Scientist: The target is Methanopyrus kandleri UPF0305 protein MK0666: MLRRDAWRQARFVHPRSYREKILRSLFFALTARINQMRRLDPEEYPEDPIEGYDRFLEIVREYAEDPDYDSPLLLLYESLSAAYAIFLRGEPVHPPGTEFPGVGKVRRTDDCYYCPIKERREDQPGSFCTLCPAEQDPEVVS

The starting antibody Fv, numbered sequentially along each chain, is: VH: QITLKESGPTLVKPTQTLTLTCTVSGFLLIDYEVNWIRQPPGKALEWLGVINDDGDTYYNAAFMSRLTITKDNSKNQVVLTMNNMDPVDTATYYCARQHANTARRFLLYWGQGTLVTVSS VL: DIQMTQSPSSLSASVGDRVTITCKASQDISKKLAWYQQKPGKAPKLLIYDASRRATGVPDRFSGSGYGTDFTFTISSLQPEDIATYFCQQYLNSPITFGQGTKLEIK

Modelled complex:
Amino acid sequence: MLRRDAWRQARFVHPRSYREKILRSLFFALTARINQMRRLDPEEYPEDPIEGYDRFLEIVREYAEDPDYDSPLLLLYESLSAAYAIFLRGEPVHPPGTEFPGVGKVRRTDDCYYCPIKERREDQPGSFCTLCPAEQDPEVVS
Amino acid sequence: QITLKESGPTLVKPTQTLTLTCTVSGFLLIDYEVNWIRQPPGKALEWLGVINDDGDTYYNAAFMSRLTITKDNSKNQVVLTMNNMDPVDTATYYCARQHANTARRFLLYWGQGTLVTVSS
Amino acid sequence: DIQMTQSPSSLSASVGDRVTITCKASQDISKKLAWYQQKPGKAPKLLIYDASRRATGVPDRFSGSGYGTDFTFTISSLQPEDIATYFCQQYLNSPITFGQGTKLEIK
């Protein structure tokens, strides 16, 4: 185990609230995705242009303009994680197993991904949901 | 350099259990899905199942009752177990790595294949 | 399960010929189709994915087209090293399924 990984685990061992629980889950997912992205082989992706890239950049701009969000490093992490998930991995922006307390979890089946909050979030500025591979979980009442 | 290699070749008697080990190199099992596929002599390829990066497994319904796929991420090994073998299961068996994009369920890297013969 | 039917099952052609192989899916698979080359005693090699995109390192003479249920694989000018069996594979739904193959020989 890397020293950095142990440090991250120690900081998120005891979440105290909904917000802390969500942030802990997001932090580990973003870090794991960045590490996976660094191991990519570009030769497996010969295609050009990338479908949906212009819309992705518009969403990143909308996200960066959110007045509640003032961490350039976290914005970079979240944007890189989303780009990796959408364009390279074909995964939901929120990884399978991500919990939305009181609502549900992102889940994977053999054929697709389900997200419990897609219908609630997809019309919001800065939301990647329109590009996200996950479908709305039909078992979750909107 | 990405490689996959199946153990074998293997001779198995009817009703016995087949165990094949796929040893991988050049990629991490936590990053990619590994599939098992077989090819009976002179016939089409048949998909058996997949073990995903997270360890979840999905099987072809035709084999589901007698098929198990497991892995050990630290040993770079994926293991196929198939119970109650029959002469019709005689085939070349392959392990293969899927593309990194999970919607791209095609097989970019294949092992050399291993012959499994089931006879009395 | 989605059935993949190829034609012809075999063919002979001369060096330099244009070769065409077709693959038909039992239901709409959008563009979720790959083509493989398999030489005797060897594992398959991916040539085409998403119906029309060449994998890295695949020569320009190999191409694919189609959408939905009817797909075509073409070798524009057959070379001696292209002797192999060629087959398609759908990846829209589990189980992923393969065509029965087309055996290509040189006259």

What is the site like?

Colleague: Highly charged. Heavy-chain acids meet target Arg39, Arg89 and Arg108, while arginines in the heavy-chain CDR3 loop meet target Glu44, Glu47, Asp110 and Asp111. All structures and outcomes here are computed predictions, not measurements.

Scientist: Predict how heavy-chain Asn52 to Pro and Tyr58 to His, with light-chain Arg53 to Trp, affect complex formation.

Colleague: It is predicted to be disfavoured, so the start remains the running best. The proline only grazes target Arg108, the histidine hydrogen-bonds to target Asp110 but leaves Thr109, and the tryptophan rests on target Asp48 instead of Glu47. Nearby salt bridges to target Arg89 and Arg108 disappear, which may explain the loss.

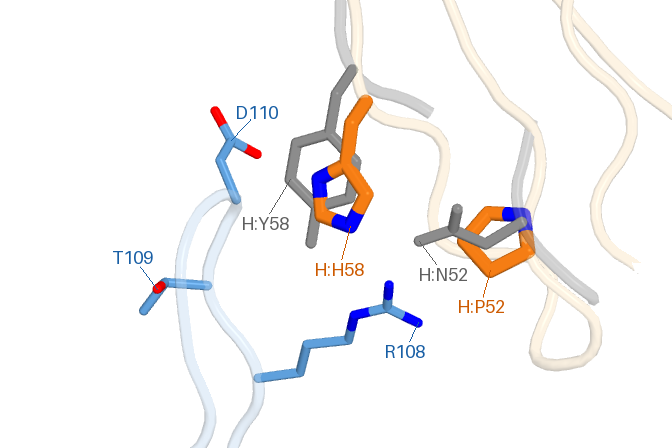
Heavy-chain Tyr58 to His and Asn52 to Pro beside target Arg108, Thr109 and Asp110, with old side chains gray, new ones orange and target residues blue. The close-ups each come from a single predicted structure, whose polar contacts are dashed; the description keeps to bonds found in a majority of the models.

Scientist: Is heavy-chain Ala100 to Pro with Thr102 to Lys better, worse or the same?

Colleague: Better, by prediction, and both carry forward. The proline adds packing on target Tyr45. The lysine gives up hydrogen bonds to target Gly90 and Tyr113 for a salt bridge with Glu91, keeping the backbone pairing with Arg89. Together these gains seem to outweigh placing a positive charge near target Arg89 and Arg108.

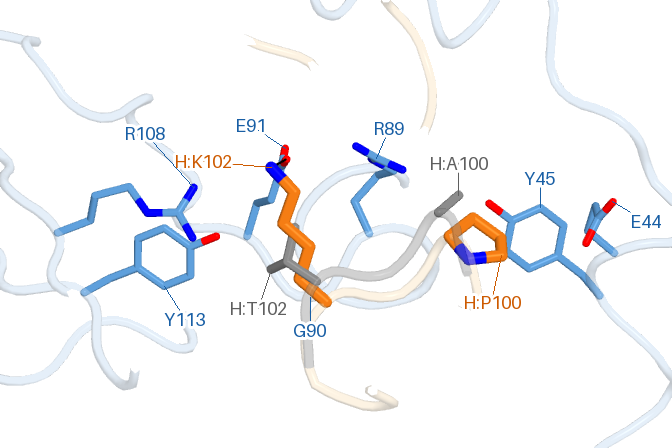
Heavy-chain Thr102 to Lys and Ala100 to Pro, with target Tyr45, Arg89 and Glu91.

Scientist: What's the verdict on heavy-chain Asn52 to Asp and Asn101 to Arg, with light-chain Ala55 to Phe?

Colleague: Slightly favourable for predicted binding, making this the running best. The aspartate turns a glancing contact with target Arg108 into a salt bridge. The longer arginine additionally reaches target Gly90 and the Ile86 backbone, and the phenylalanine covers target Glu44 and Pro46, which alanine misses. Any of these could contribute.

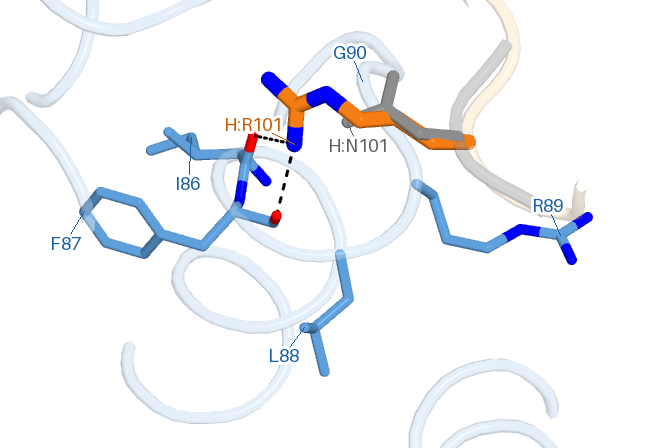
Heavy-chain Asn101 to Arg, with target Ile86 through Gly90.

Scientist: Would heavy-chain Glu33 to Ala, Arg101 to Pro and Lys102 to Pro, with light-chain Arg53 to Lys, raise or lower binding?

Colleague: Lower it sharply, the prediction says. No reliable pose emerges, so new contacts are unknown. Proline lacks a backbone NH and restricts loop shape, so it may disrupt the pairing with target Arg89.

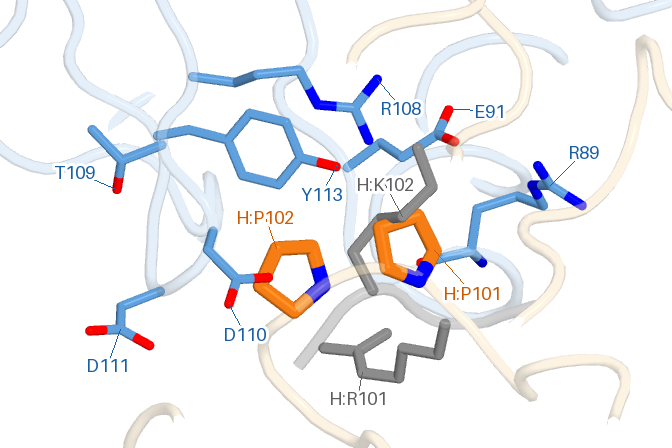
Heavy-chain Lys102 to Pro and Arg101 to Pro, old binder overlaid on the new pose, with target Arg89 and Glu91.

Scientist: Imagine heavy-chain Leu28 to Trp, Asp52 to Trp and Lys102 to Asp. How would affinity compare?

Colleague: Far lower predicted affinity, with uncertain placement. The replacements remove salt-bridge partners for target Arg108 and Glu91, and the new aspartate might repel that glutamate.

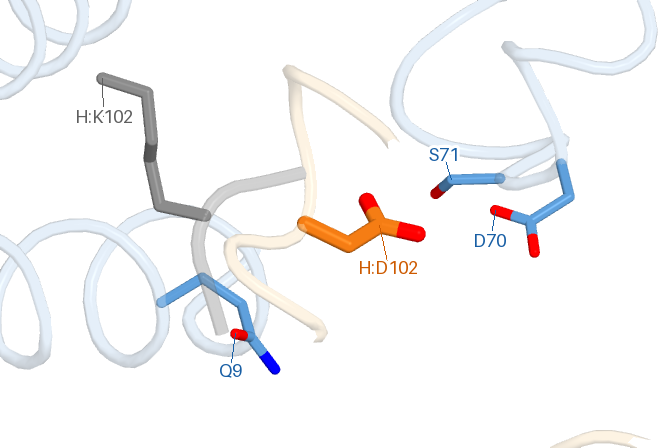
Heavy-chain Lys102 to Asp, old binder overlaid on the new pose, with target Gln9, Asp70 and Ser71.

Scientist: Do heavy-chain Asp52 to Asn, Pro100 to Ala, Arg101 to Asn and Lys102 to Asn impair binding?

Colleague: No, predicted binding is about the same, and the running best stands. Heavy-chain Asn102 keeps the backbone pairing with target Arg89 and hydrogen-bonds to Glu91 and Tyr113, so a charge here seems optional. Heavy-chain Asp53 takes over the lost bridge to target Arg108.

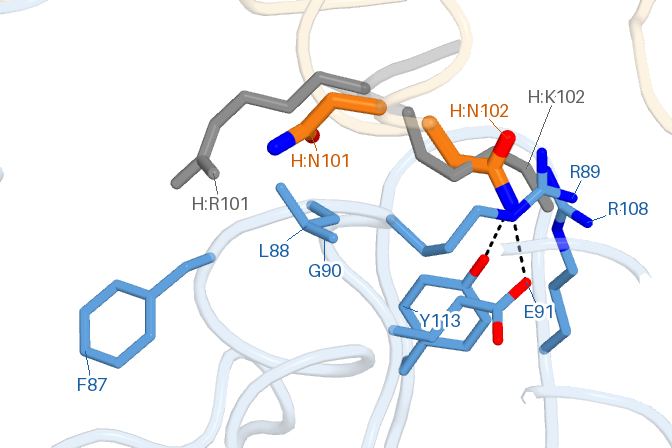
Heavy-chain Lys102 to Asn and Arg101 to Asn, with target Arg89, Glu91 and Tyr113.

Scientist: Predict the outcome of heavy-chain Asp31 to Tyr, Tyr32 to Arg and Arg101 to Trp.

Colleague: Complex formation is predicted to be strongly disfavoured, with no dependable pose. Losing the aspartate's bridge to target Arg39, or crowding target Leu88 and Arg89 with tryptophan, could be responsible.

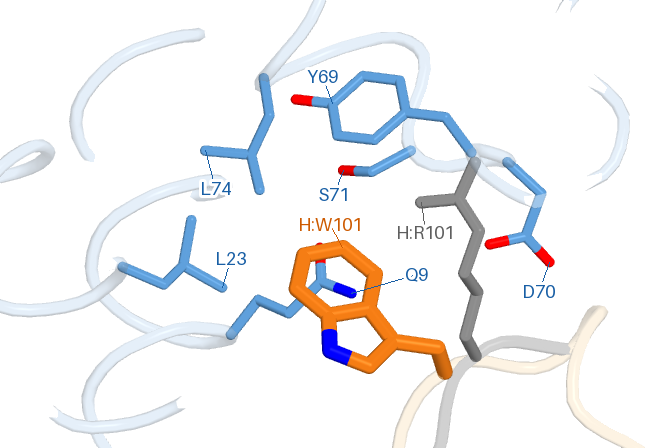
Heavy-chain Arg101 to Trp, old binder overlaid on the new pose, with target Tyr69, Asp70 and Leu74.

Scientist: Is heavy-chain Ala103 to Asp with light-chain Ser30 to Lys better, worse or the same?

Colleague: About the same in predicted binding, so neither is kept. Neither position steadily touches the target before or after.

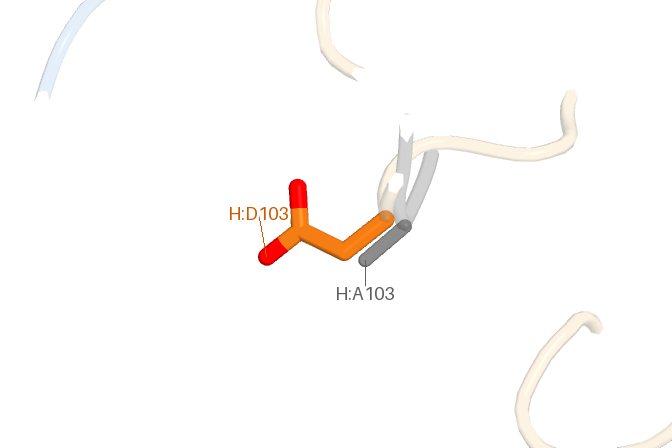
Heavy-chain Ala103 to Asp, with no target residue near enough to draw.

Scientist: What's the verdict on heavy-chain Glu33 to Ala, Pro100 to Ala and Lys102 to Pro, with light-chain Arg53 to Lys?

Colleague: Unfavourable, with much weaker predicted binding and no trustworthy pose. Keeping heavy-chain Arg101 is no rescue. Side chains that engage target Arg108, Tyr45 and Glu91 all go, and the new proline may again distort the loop.

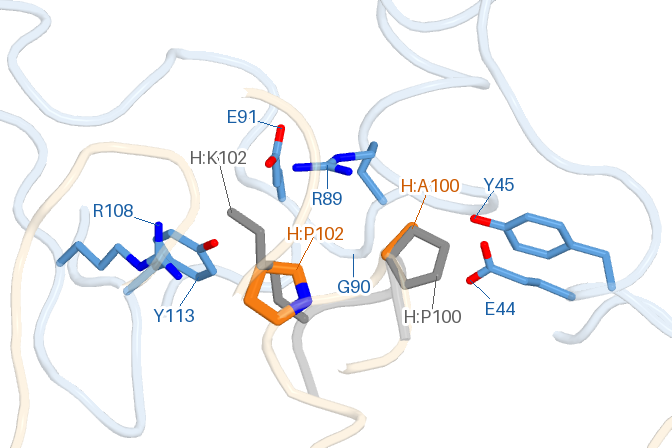
Heavy-chain Lys102 to Pro and Pro100 to Ala, with target Glu44, Tyr45 and Arg89.

Scientist: Would heavy-chain Asp56 to Asn, Pro100 to Ala and Lys102 to Pro, with light-chain Arg53 to Lys, raise or lower binding?

Colleague: They are expected to lower it greatly, leaving the pose unresolved. Heavy-chain Glu33 is intact here, which strengthens the suspicion that Pro102 upsets the pairing with target Arg89.

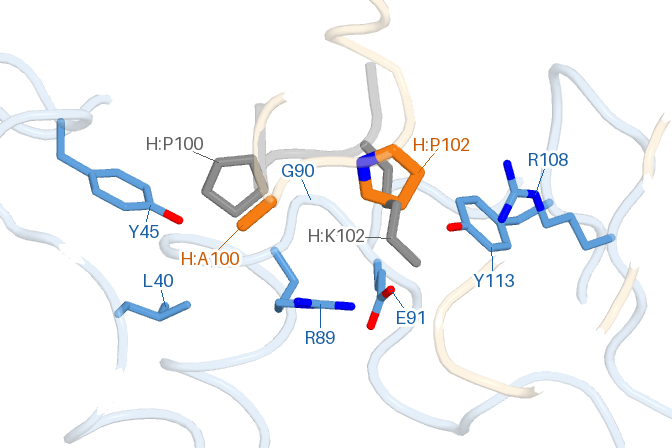
Heavy-chain Lys102 to Pro and Pro100 to Ala, with target Leu40, Arg89 and Glu91.

Scientist: Imagine heavy-chain Asp52 to Tyr, Pro100 to Ala and Arg101 to Asn, with light-chain Arg53 to Lys. How would affinity compare?

Colleague: Comparable predicted affinity, so the running best stays. The tyrosine lies against target Arg108, while heavy-chain Asp54 and Asp56 supply substitute salt bridges. The alanine and lysine are tolerated here, further implicating heavy-chain Pro102 in the earlier losses.

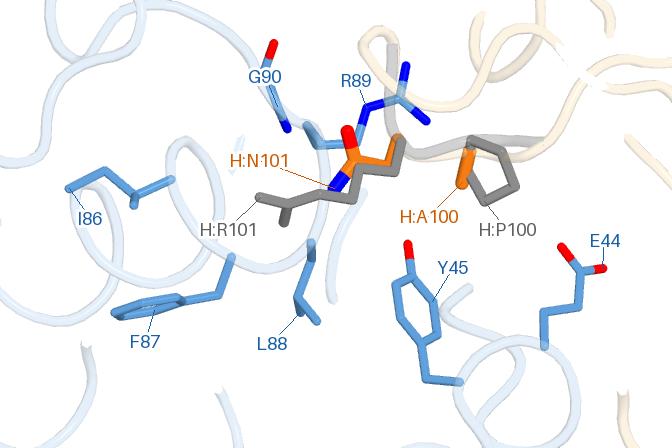
Heavy-chain Arg101 to Asn and Pro100 to Ala, with target Tyr45, Leu88 and Arg89.

Scientist: Does heavy-chain His99 to Asn, with light-chain Arg53 to Tyr, Phe55 to Tyr and Ser94 to Ala, impair binding?

Colleague: Yes, predicted binding is severely impaired. The histidine and phenylalanine normally cover target Glu44 through Pro46, and the serine hydrogen-bonds to target Asp110. Without a credible new pose, the cause stays open.

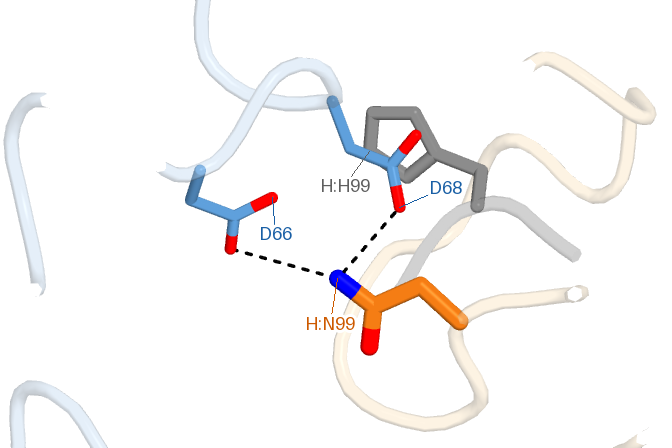
Heavy-chain His99 to Asn, old binder overlaid on the new pose, with target Asp66 and Asp68.

Scientist: Predict the outcome of heavy-chain Arg105 to Asn, with light-chain Phe55 to Arg, Thr56 to Arg and Asn93 to Tyr.

Colleague: Complex formation is predicted to be heavily disfavoured. The heavy-chain bridges to target Asp110 and Asp111 vanish, as does the ring's packing on target Glu44 and Pro46. A new bridge from light-chain Arg56 to target Glu43 apparently cannot compensate.

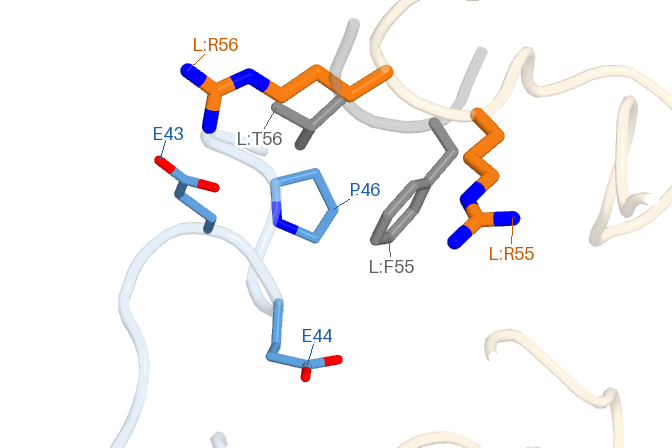
Light-chain Thr56 to Arg and Phe55 to Arg, with target Glu43, Glu44 and Pro46.

Scientist: Is a design with heavy-chain Ile30 to Thr, Glu33 to Ala, Arg101 to Asn and Lys102 to Asn better, worse or the same?

Colleague: Predicted to be much the same, and not kept. The alanine forfeits a bridge to target Arg108, perhaps affordable because heavy-chain Asp52 remains. Heavy-chain Asn102 again preserves the backbone pairing with target Arg89.

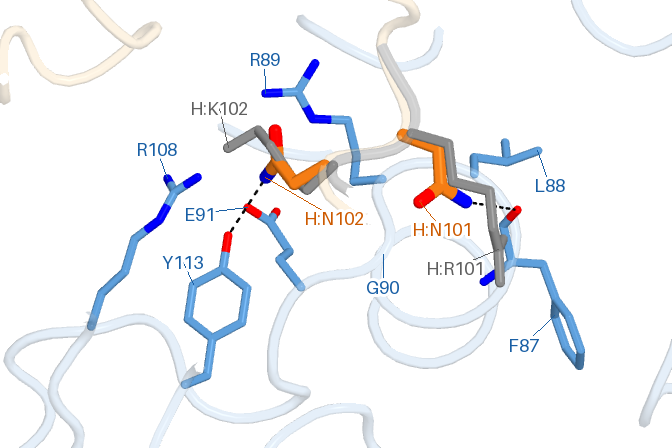
Heavy-chain Arg101 to Asn and Lys102 to Asn, with target Phe87, Arg89 and Tyr113.

Scientist: What's the verdict on heavy-chain Ile30 to Glu, Pro100 to Ala and Arg101 to Asn?

Colleague: Neutral for predicted binding, so the running best holds. The glutamate only brushes target Gln36, and the alanine trades packing on target Tyr45 for a backbone bond to Arg89. The asparagine still contacts target Phe87 through Arg89, which may suffice.

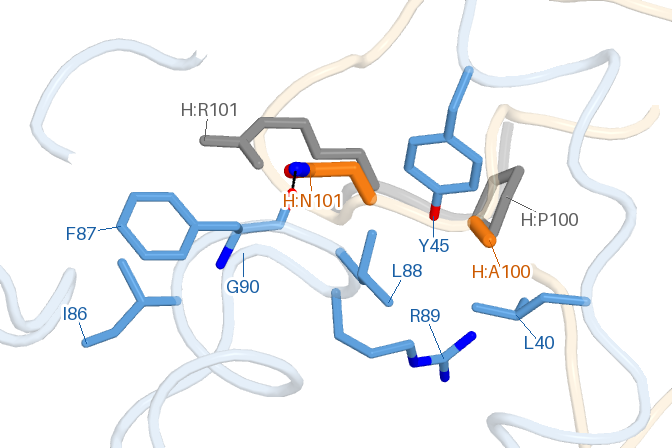
Heavy-chain Arg101 to Asn and Pro100 to Ala, with target Tyr45, Phe87 and Arg89.

Scientist: Would heavy-chain Asp56 to Asn with Pro100 to Ala raise or lower binding?

Colleague: Lower it, by prediction. The alanine only skims target Tyr45, and light-chain Phe55 leaves target Pro46. Yet other designs tolerate this alanine, and heavy-chain position 56 has no steady contact either way, so the contacts don't fully explain the drop.

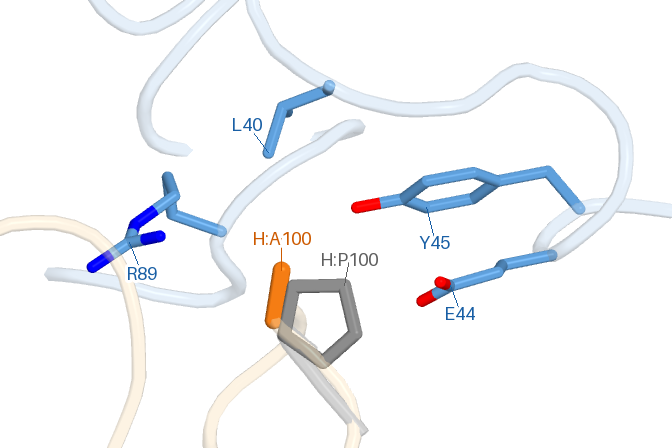
Heavy-chain Pro100 to Ala, with target Leu40, Tyr45 and Arg89.

Scientist: Imagine heavy-chain Ile30 to Thr, Ala103 to Asp and Leu107 to Phe, with light-chain Leu92 to Asp. How would affinity compare?

Colleague: Slightly higher predicted affinity, and all four carry forward. None of the new residues does more than graze the target. Heavy-chain Pro100 regains its backbone bond to target Arg89, and heavy-chain Arg101 now meets target Tyr45, suggesting an indirect effect on the loop.

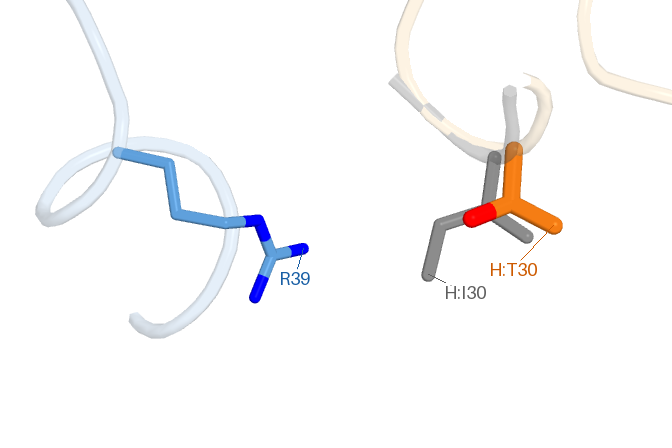
Heavy-chain Ile30 to Thr, with target Arg39.

Scientist: Do heavy-chain Glu33 to Tyr, Lys102 to Asp and Leu108 to Lys, with light-chain Tyr49 to Trp, impair binding?

Colleague: Yes, predicted binding falls steeply, with no settled pose. Aspartate might again repel target Glu91, though the other replacements alter partners of target Arg108, Glu44, Pro46 and Glu47.

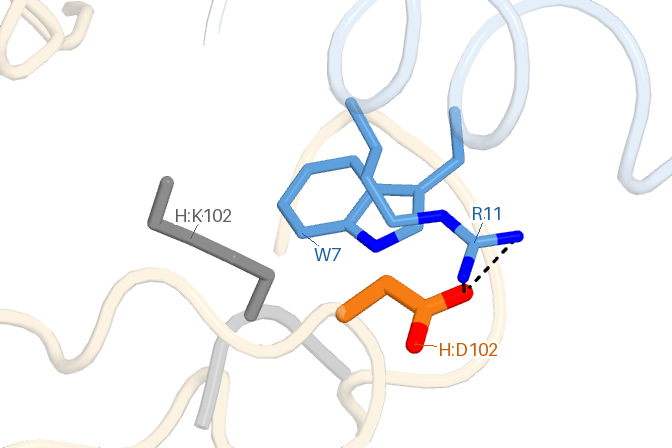
Heavy-chain Lys102 to Asp, old binder overlaid on the new pose, with target Trp7 and Arg11.

Scientist: Predict the outcome of heavy-chain Arg101 to Asn with Lys102 to Tyr.

Colleague: Complex formation is predicted to be strongly disfavoured, and the pose is unreliable. This asparagine is tolerated elsewhere, so the tyrosine is the likelier cause. Its ring may not fit where flexible lysine lies against target Glu91 and Tyr113.

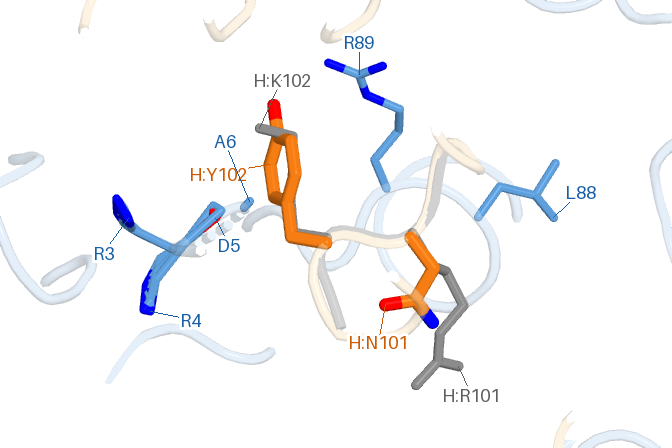
Heavy-chain Lys102 to Tyr and Arg101 to Asn, old binder overlaid on the new pose, with target Arg3, Leu88 and Arg89.

Scientist: Which design is best overall?

Colleague: The one carrying heavy-chain Thr30, Asp52, Pro100, Arg101, Lys102, Asp103 and Phe107, with light-chain Phe55 and Asp92. It is predicted to bind far better than the start, with moderate confidence in its interface.

Its sequence is: VH: QITLKESGPTLVKPTQTLTLTCTVSGFLLTDYEVNWIRQPPGKALEWLGVIDDDGDTYYNAAFMSRLTITKDNSKNQVVLTMNNMDPVDTATYYCARQHPRKDRRFFLYWGQGTLVTVSS VL: DIQMTQSPSSLSASVGDRVTITCKASQDISKKLAWYQQKPGKAPKLLIYDASRRFTGVPDRFSGSGYGTDFTFTISSLQPEDIATYFCQQYDNSPITFGQGTKLEIK

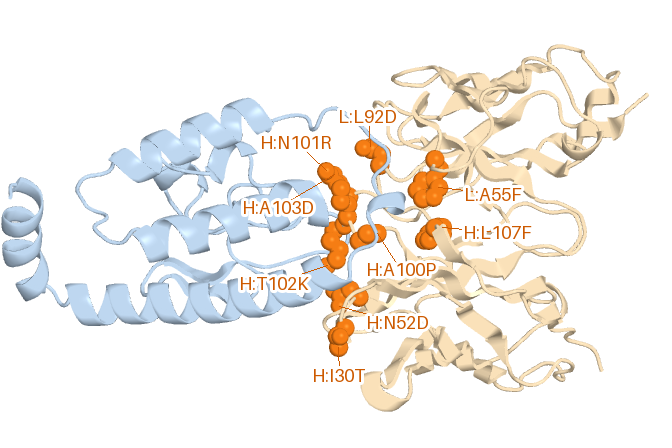
The final complex, target pale blue and binder pale orange, with side chains that differ from the start as orange spheres.

Scientist: What does this target want from a binder?

Colleague: The predictions favour a heavy-chain CDR3 whose backbone pairs with target Arg89. Heavy-chain position 102 suits lysine or asparagine, polar side chains that reach target Glu91 and Tyr113. Heavy-chain Pro100 and Arg101 pack around target Tyr45 and Leu88, although alanine and asparagine can serve.

Around that core, they favour matched charges: heavy-chain Asp31 facing target Arg39, heavy-chain acids at 33, 52 and 53 sharing target Arg89 and Arg108, and heavy-chain Arg97, Arg104 and Arg105 facing the target's acids. Light-chain Tyr49 and Phe55 supply aromatic packing on target Pro46.

They argue against proline, aspartate or tyrosine at heavy-chain 102, and against losing heavy-chain Arg105 together with light-chain Phe55. Because every design combines replacements, these individual preferences remain inferences.